# Nanobody designs against a Lactobacillales LysM domain protein

Target, a LysM domain protein from Lactobacillales: MTPAATTQASTTTTATAATTSSSKEWIAQKESGGSYTATNGQLIGRYQLSASYLNGDYSAANQEKVADQYVTSRYGSWDAAKSFWLSNGWY

Starting nanobody, numbered sequentially along its chain: QVQLVESGGGLVQAGDSLRLACAASGITRGINEIGWFRQAPGKEREYIARIISFIDITYYADSVKGRYTISRDNAKNTAYLQMNSLKPEDTANYYCAARIRPGDGTREGDYDYWGQGTQVTVSS

All structures and binding outcomes here are computed by a predictive model, not measured.

## Around the target's Arg74, Tyr53 and Trp90

How does G30S/I100V compare with the starting nanobody?

It comes out ahead in the prediction and becomes the running best. Binder positions 30 in CDR1 and 100 in CDR3 hydrogen-bond to the target's Arg74 through their backbones, both before and after. Such bonds can survive a change of side chain, but unchanged contacts do not explain the gain.

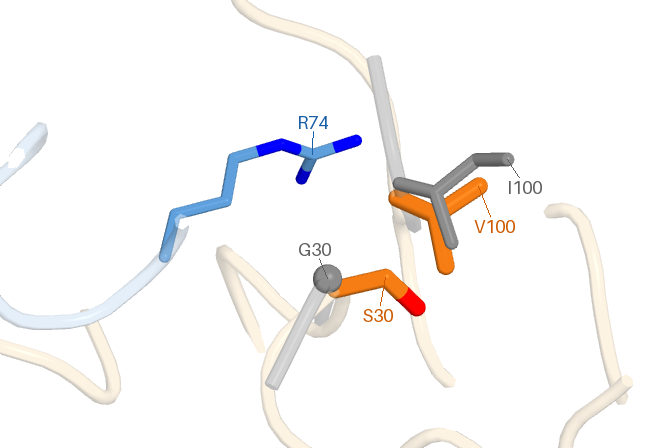
G30S/I100V beside the target's Arg74, with old side chains in gray, new ones in orange and target residues in blue. Only one of the repeated predictions is pictured each time, with dashes for its possible hydrogen bonds; some don't hold up in repeat predictions, and the text doesn't count them.

What happens when E33Y/I52R is added?

This is a far poorer predicted binder, with no reliable placement on the target. In the running best, Glu33 of CDR1 only grazes the target's Ser52 and Tyr53, while Ile52 of CDR2 rests against Tyr53. A bulky ring may crowd this spot, or a long, charged arginine may be a poor substitute for compact, nonpolar isoleucine.

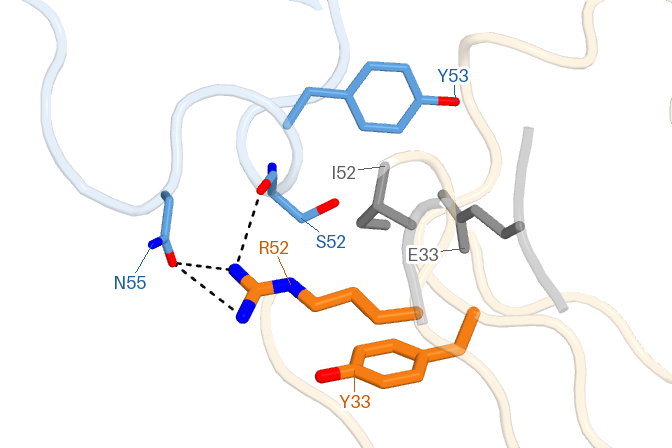
E33Y/I52R with the target's Ser52, Tyr53 and Asn55.

How does P102R/D110N, a pair in CDR3, fare?

It is a far better predicted binder, and both substitutions join the running best. Where binder Pro102 lay against the target's Trp90, Arg102 forms a salt bridge with Glu31, hydrogen-bonds to the backbones of Gln48 and Tyr91, and packs against Tyr53, Tyr70 and Tyr91. Binder Arg101 takes over the Trp90 contact, and the backbone of Gly103 bonds to the target's Ser50 as Asp104 loses its hydrogen bond there.

Arginine suits such a site because its flat, charged tip can donate hydrogen bonds and lie against aromatic rings. Position 110 makes no lasting contact either way, so Arg102 is the likelier cause, although it is not tested alone.

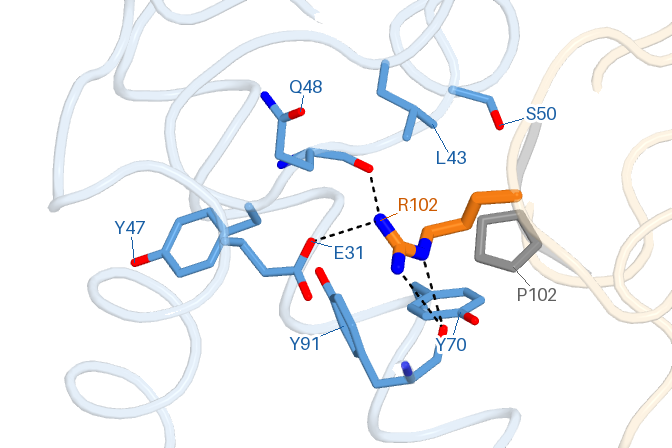
P102R among the target's Glu31, Gln48, Tyr70 and Tyr91.

What does F54H/V100P do to the running best?

It scores far below, and the model cannot settle on a complex. Binder Phe54 in CDR2 had covered the target's Tyr53, Val66, Gln69, Tyr70 and Ser73, a partly aromatic patch that may suit a smaller, more polar histidine less well. Proline also restricts the backbone, which could disturb the bond that binder Val100 made to Arg74.

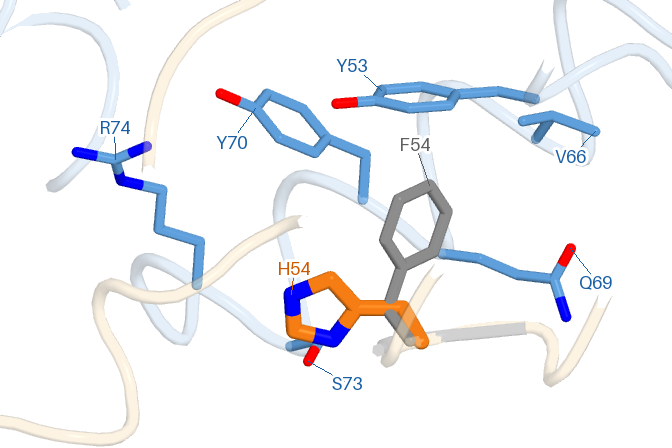
F54H laid onto the earlier design's pose, near the target's Tyr53, Gln69 and Tyr70.

Where does I55T/T106V stand?

The pair is computed to be favorable and is carried into the running best. Binder Ile55 in CDR2 leaned on the target's Gln69, whereas the smaller, polar Thr55 only brushes Gln69 and Tyr53, and neighboring Phe54 loses contact with Val66. Position 106 in CDR3 has no persistent target contact as either residue. These contacts do not account for the gain, but they suggest that close packing at 55 is dispensable.

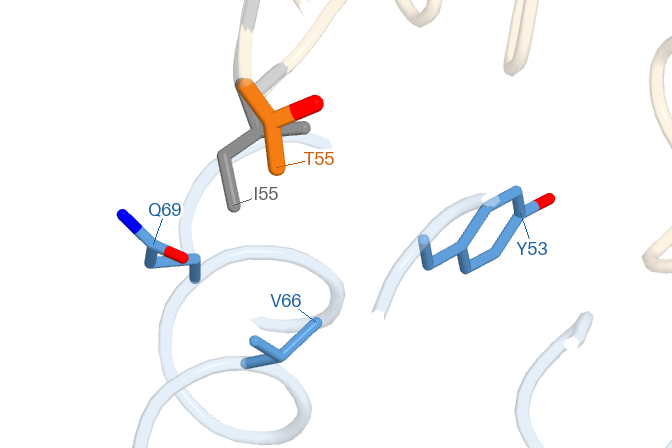
I55T beside the target's Tyr53, Val66 and Gln69.

## Around the target's Ser52 and Asn55

How does the CDR2 pair I57L/Y59H compare?

It comes out behind the running best in the prediction. Binder Leu57 keeps isoleucine's contact with the target's Asn55 and adds Tyr53. His59 still lies against the target's Ser52 but lacks the hydrogen bond Tyr59 made to its backbone, perhaps because histidine is shorter. New contacts elsewhere, including binder Phe54 with Val66, do not make up the difference.

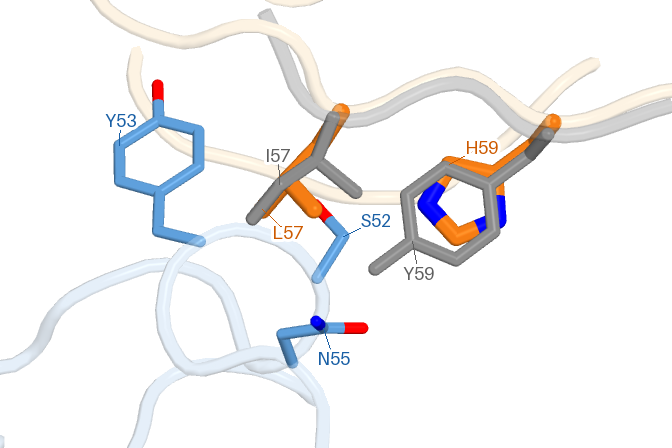
I57L/Y59H with the target's Ser52, Tyr53 and Asn55.

What is the effect of I57F/D104E?

It is computed to be strongly unfavorable. Binder Asp104 in CDR3 had nestled against the target's Gln42, Ser50 and Ser52, hydrogen-bonding to Ser52 and to the backbones of Ala51 and Ser52. Glu104 has the same charge but holds none of these contacts, suggesting that length matters here.

Phe57 touches the target's Tyr53 as well as Asn55, while binder Arg29 loses its bonds to the Thr72 and Ser73 backbones. Changes so far apart suggest that the whole nanobody shifts.

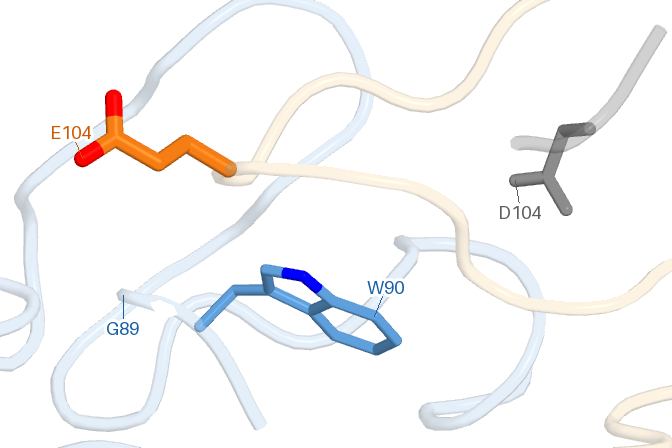
D104E with the old binder laid onto the new pose, near the target's Gly89 and Trp90.

## Around the target's Tyr70 and Tyr91

What follows from V100D/R102F in CDR3?

The design falls far behind in the prediction and has no dependable pose. Phenylalanine at binder position 102 might pack among the target's tyrosines, but it cannot reproduce arginine's salt bridge to Glu31 or its side-chain hydrogen bonds. Asp100 also brings a charge to where valine's backbone bonded to the target's Arg74, so either substitution could contribute.

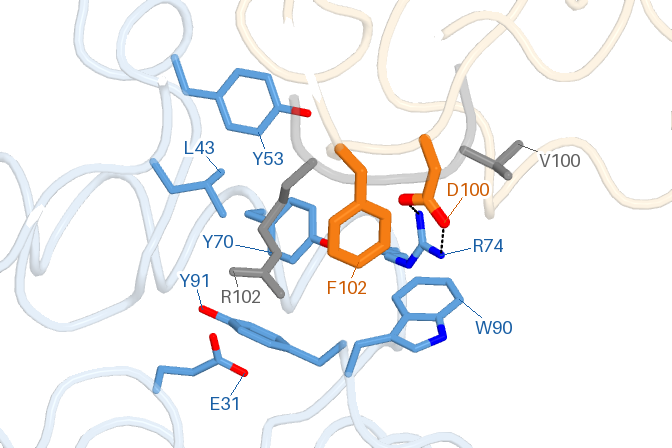
V100D/R102F with the target's Glu31, Tyr70, Arg74 and Tyr91.

And if the pair is F54Y/R102F?

This too scores far below the running best, with no trustworthy complex. The binder again gives up the arginine that pairs with the target's Glu31, and it adds a hydroxyl to the ring that packed against Tyr53, Gln69, Tyr70 and Ser73. Phe102 is common to this design and the previous one, which casts suspicion on it without isolating it.

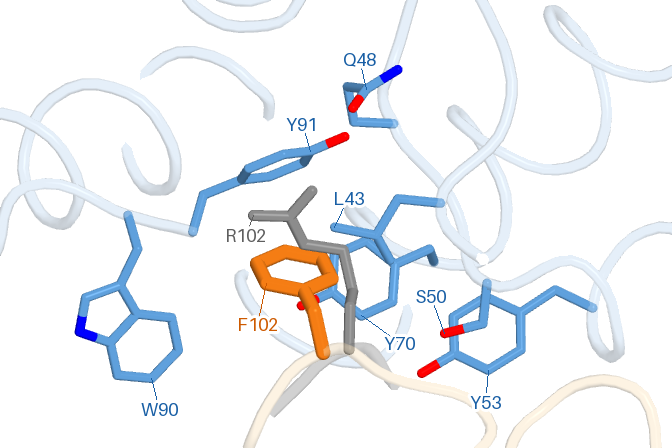
R102F laid onto the earlier design's pose, among the target's Tyr53, Tyr70 and Tyr91.

How does R102Y/D104H fare?

It is a much poorer predicted binder, and its position on the target is unresolved. Tyrosine at binder position 102 can hydrogen-bond but offers no positive charge to the target's Glu31. Histidine at 104 puts a ring where a small carboxylate bonded to the target's Ala51 and Ser52. Both polar anchors of CDR3 are probably disturbed.

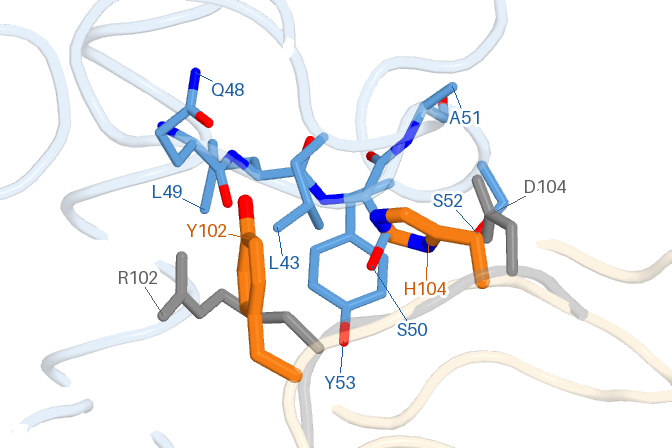
R102Y/D104H laid onto the earlier design's pose, near the target's Gln48, Ser50, Ser52 and Tyr53.

What does F54Y/I57L do in CDR2?

The combination is computed to be highly unfavorable. Binder Tyr54 retains phenylalanine's contacts with the target's Tyr53, Tyr70 and Ser73 but loses Gln69, while Leu57 again adds Tyr53 to its Asn55 contact. The earlier Leu57 design lost less ground, hinting that the extra hydroxyl at 54 fits badly, although the modest contact changes do not explain so large a drop.

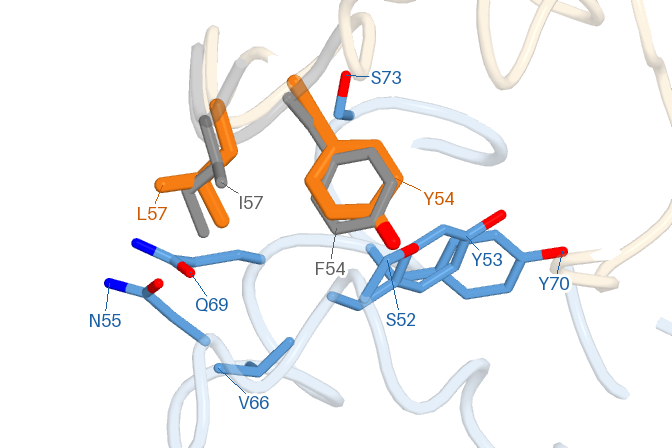
F54Y/I57L with the target's Tyr53, Asn55, Gln69, Tyr70 and Ser73.

## The edges of the interface

How does R50L/I57Y, also in CDR2, compare?

In the prediction it trails the running best by a wide margin, without a credible pose. Binder Arg50 had only skimmed the target's Ser52, and Ile57 had rested on Asn55. Tyrosine may be too bulky at 57, as phenylalanine may have been, or Arg50 may support the binder's own loops in a way that leucine cannot.

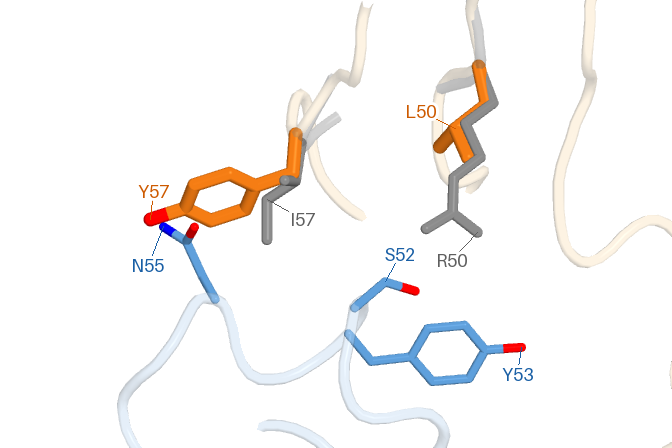
R50L/I57Y laid onto the earlier design's pose, beside the target's Ser52, Tyr53 and Asn55.

What about R29Q/R50Y?

It scores far below, again with no settled complex. Binder Arg29 in CDR1 had hydrogen-bonded to the backbones of the target's Thr72 and Ser73, near the end of a helix. Exposed carbonyls at a helix end generally welcome a positive donor, and glutamine is shorter and neutral. However, this design also replaces binder Arg50, beside the target's Ser52, so the loss cannot be assigned to position 29.

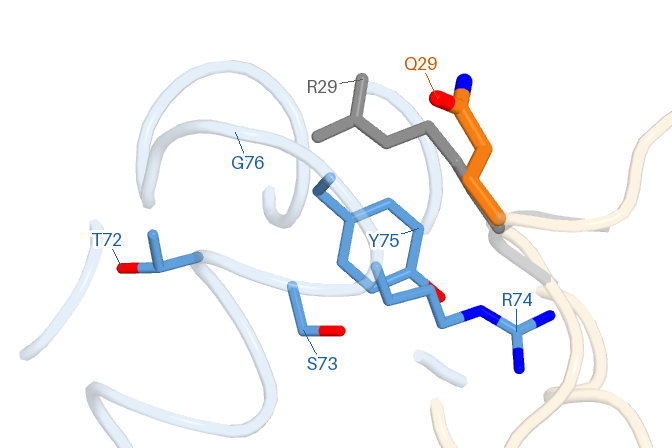
R29Q laid onto the earlier design's pose, by the target's Thr72, Ser73 and Arg74.

Where does S30G/R101E leave the nanobody?

It ends up far behind in the prediction. Binder position 30 loses its backbone bond to the target's Arg74 and merely brushes Leu43. Position 101 moves from Trp90 to Gln42, and binder Arg29 lets go of Thr72 and Ser73, all suggesting a different docking arrangement. Gly30 bonded to Arg74 in the starting nanobody, so the charge reversal at 101 is the stronger suspect, since arginine generally suits a tryptophan face better than glutamate does.

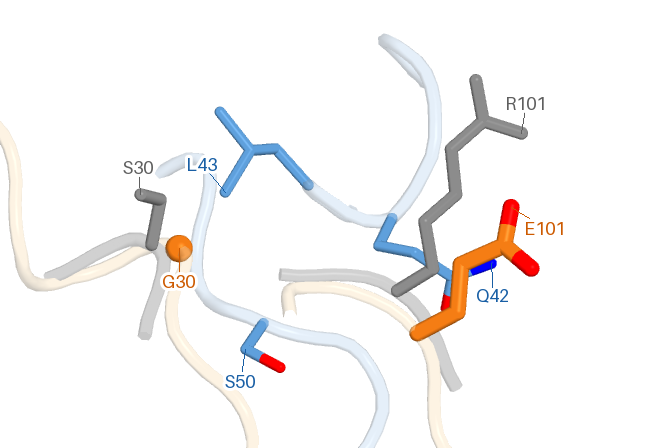
S30G/R101E with the old binder laid onto the new pose, near the target's Gln42, Leu43 and Ser50.

## The CDR3 and CDR2 contacts side by side

What is the result of R102K/D104W?

The design is a poorer predicted binder than the running best. Binder Lys102 stays among the target's Tyr53, Tyr70 and Tyr91, packs against Gln48 and Leu49, and keeps the bond to the Tyr91 backbone. It lacks the Glu31 salt bridge and the Gln48 backbone bond, so charge alone does not seem to replace arginine's broad tip. Trp104 lies against the target's Gly41, Gln42 and Leu43, giving up aspartate's hydrogen bonds.

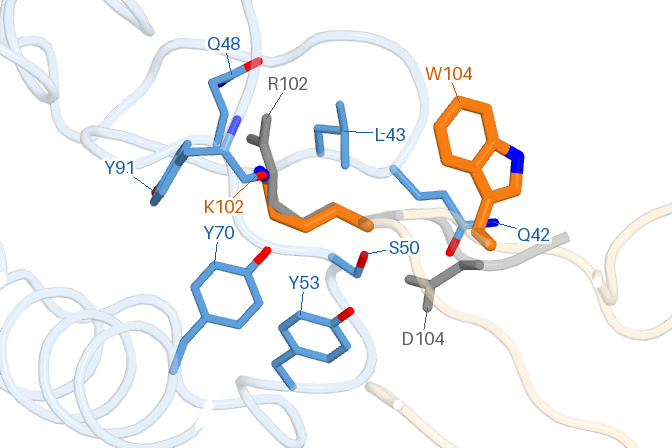
R102K/D104W with the target's Gln42, Leu43, Gln48, Tyr70 and Tyr91.

How does I57L/D104K turn out?

It is computed to be unfavorable. Binder Lys104, long and positive, has no stable target contact in place of aspartate's bonds to Ala51 and Ser52. Leu57 touches the target's Tyr53 along with Asn55, and binder Glu33 also gains Tyr53, but the extra packing apparently does not compensate. The drop is smaller than in the Glu104 design, so charge at 104 does not by itself explain these outcomes.

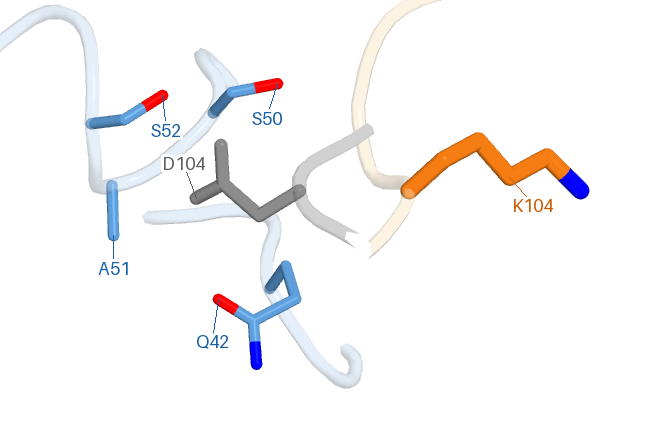
D104K beside the target's Gln42, Ser50, Ala51 and Ser52.

What does F54L/Y59F change?

It scores well below the running best, a large loss. Binder Leu54 reaches the target's Tyr53 and Gln69 but no longer Tyr70 or Ser73, suggesting that it cannot cover the patch as a flat ring does. Phe59 still rests on the target's Ser52 but has no hydroxyl to bond with its backbone. In CDR3, Arg102 also slips off the target's Tyr53, and Asp104 off Ser50.

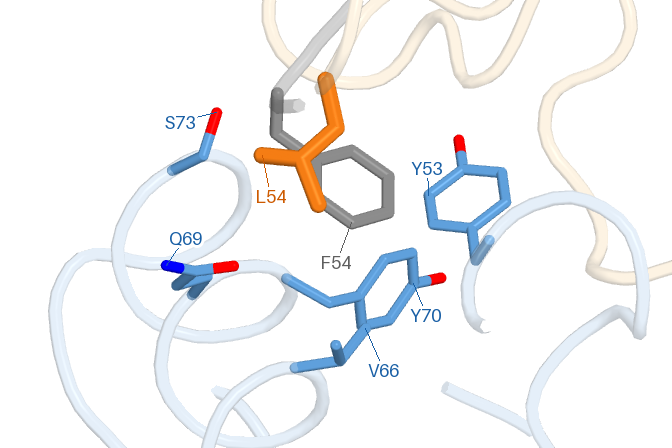
F54L with the target's Tyr53, Gln69, Tyr70 and Ser73.

How does R102Y/G103Y compare?

This is a far poorer predicted binder, for which no convincing complex emerges. Tyr102 again removes the binder's charged partner for the target's Glu31. Binder Gly103 had bonded through its backbone to the target's Ser50, and a large ring may obstruct that close approach or change the turn of the loop.

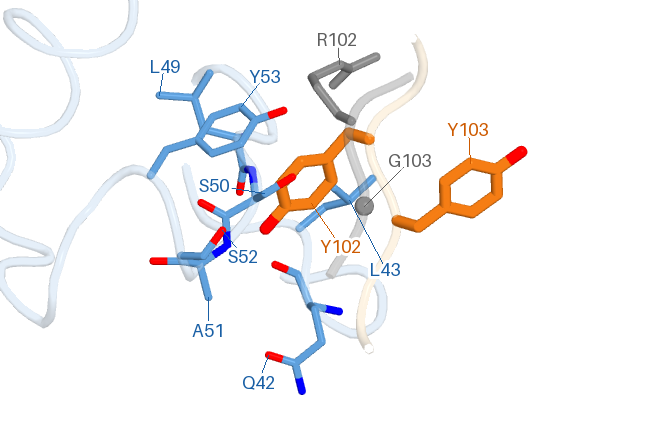
R102Y/G103Y laid onto the earlier design's pose, near the target's Leu43, Ser50 and Tyr53.

What happens with I52E/R102K?

The prediction puts it far behind, with no reliable pose. Binder Glu52 brings a charge to where isoleucine packed against the target's Tyr53, and Lys102 replaces the arginine that bridged to Glu31. Lysine allowed a defined complex alongside Trp104, so Glu52 probably adds to the damage, consistent with the earlier design carrying a charged Arg52.

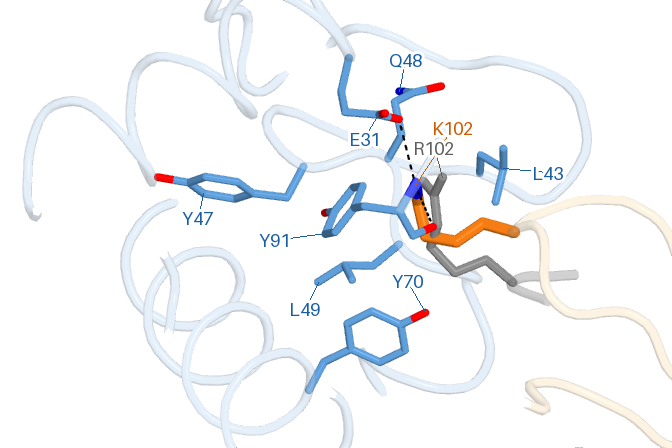
R102K among the target's Glu31, Gln48, Tyr70 and Tyr91.

## The interface as a whole

The best design overall carries G30S/I55T/I100V/P102R/T106V/D110N. It is a far better predicted binder than the starting nanobody, and its interface is modelled with confidence.

Its sequence is: QVQLVESGGGLVQAGDSLRLACAASGITRSINEIGWFRQAPGKEREYIARIISFTDITYYADSVKGRYTISRDNAKNTAYLQMNSLKPEDTANYYCAARVRRGDGVREGNYDYWGQGTQVTVSS

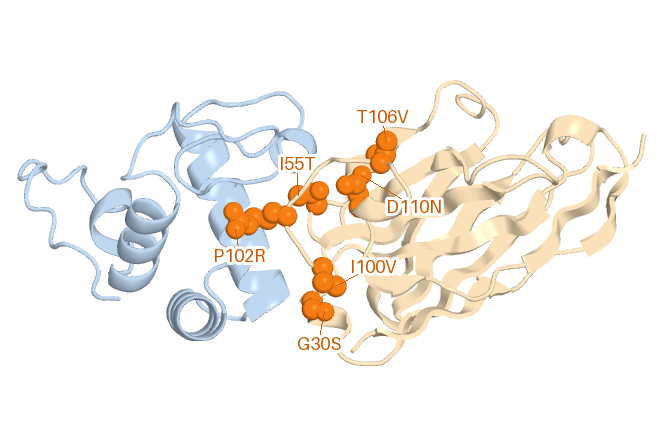
The whole final complex, with the target in pale blue, the binder in pale orange and side chains that differ from the start as orange spheres.

Every design changes two positions, so the preferences at individual sites are inferences. In CDR3, the predictions favor arginine at binder position 102, pairing with the target's Glu31 amid Tyr53, Tyr70 and Tyr91. They favor Arg101 against the target's Trp90, a small Gly103 beside Ser50, and a short, hydrogen-bonding Asp104 at Ala51 and Ser52.

In CDR2, they favor Phe54 across the target's Tyr53, Gln69, Tyr70 and Ser73, compact nonpolar isoleucines at 52 and 57, and Tyr59 bonding to the Ser52 backbone. Along the target's Thr72 to Arg74, they favor binder Arg29 and Asn32 as hydrogen-bonding partners, with the backbones of Ser30 and Val100 also bonding to Arg74.

The predictions disfavor designs with an aromatic residue or lysine at binder position 102, a larger side chain at 103 or 104, a charge at 52, or glutamate at 101. The same goes for the replacements tried at Arg29, Arg50, Phe54, Ile57 and Tyr59, and for proline or aspartate at 100. Extra packing is best avoided when it comes at the cost of the salt bridge or the hydrogen bonds to the target's backbone.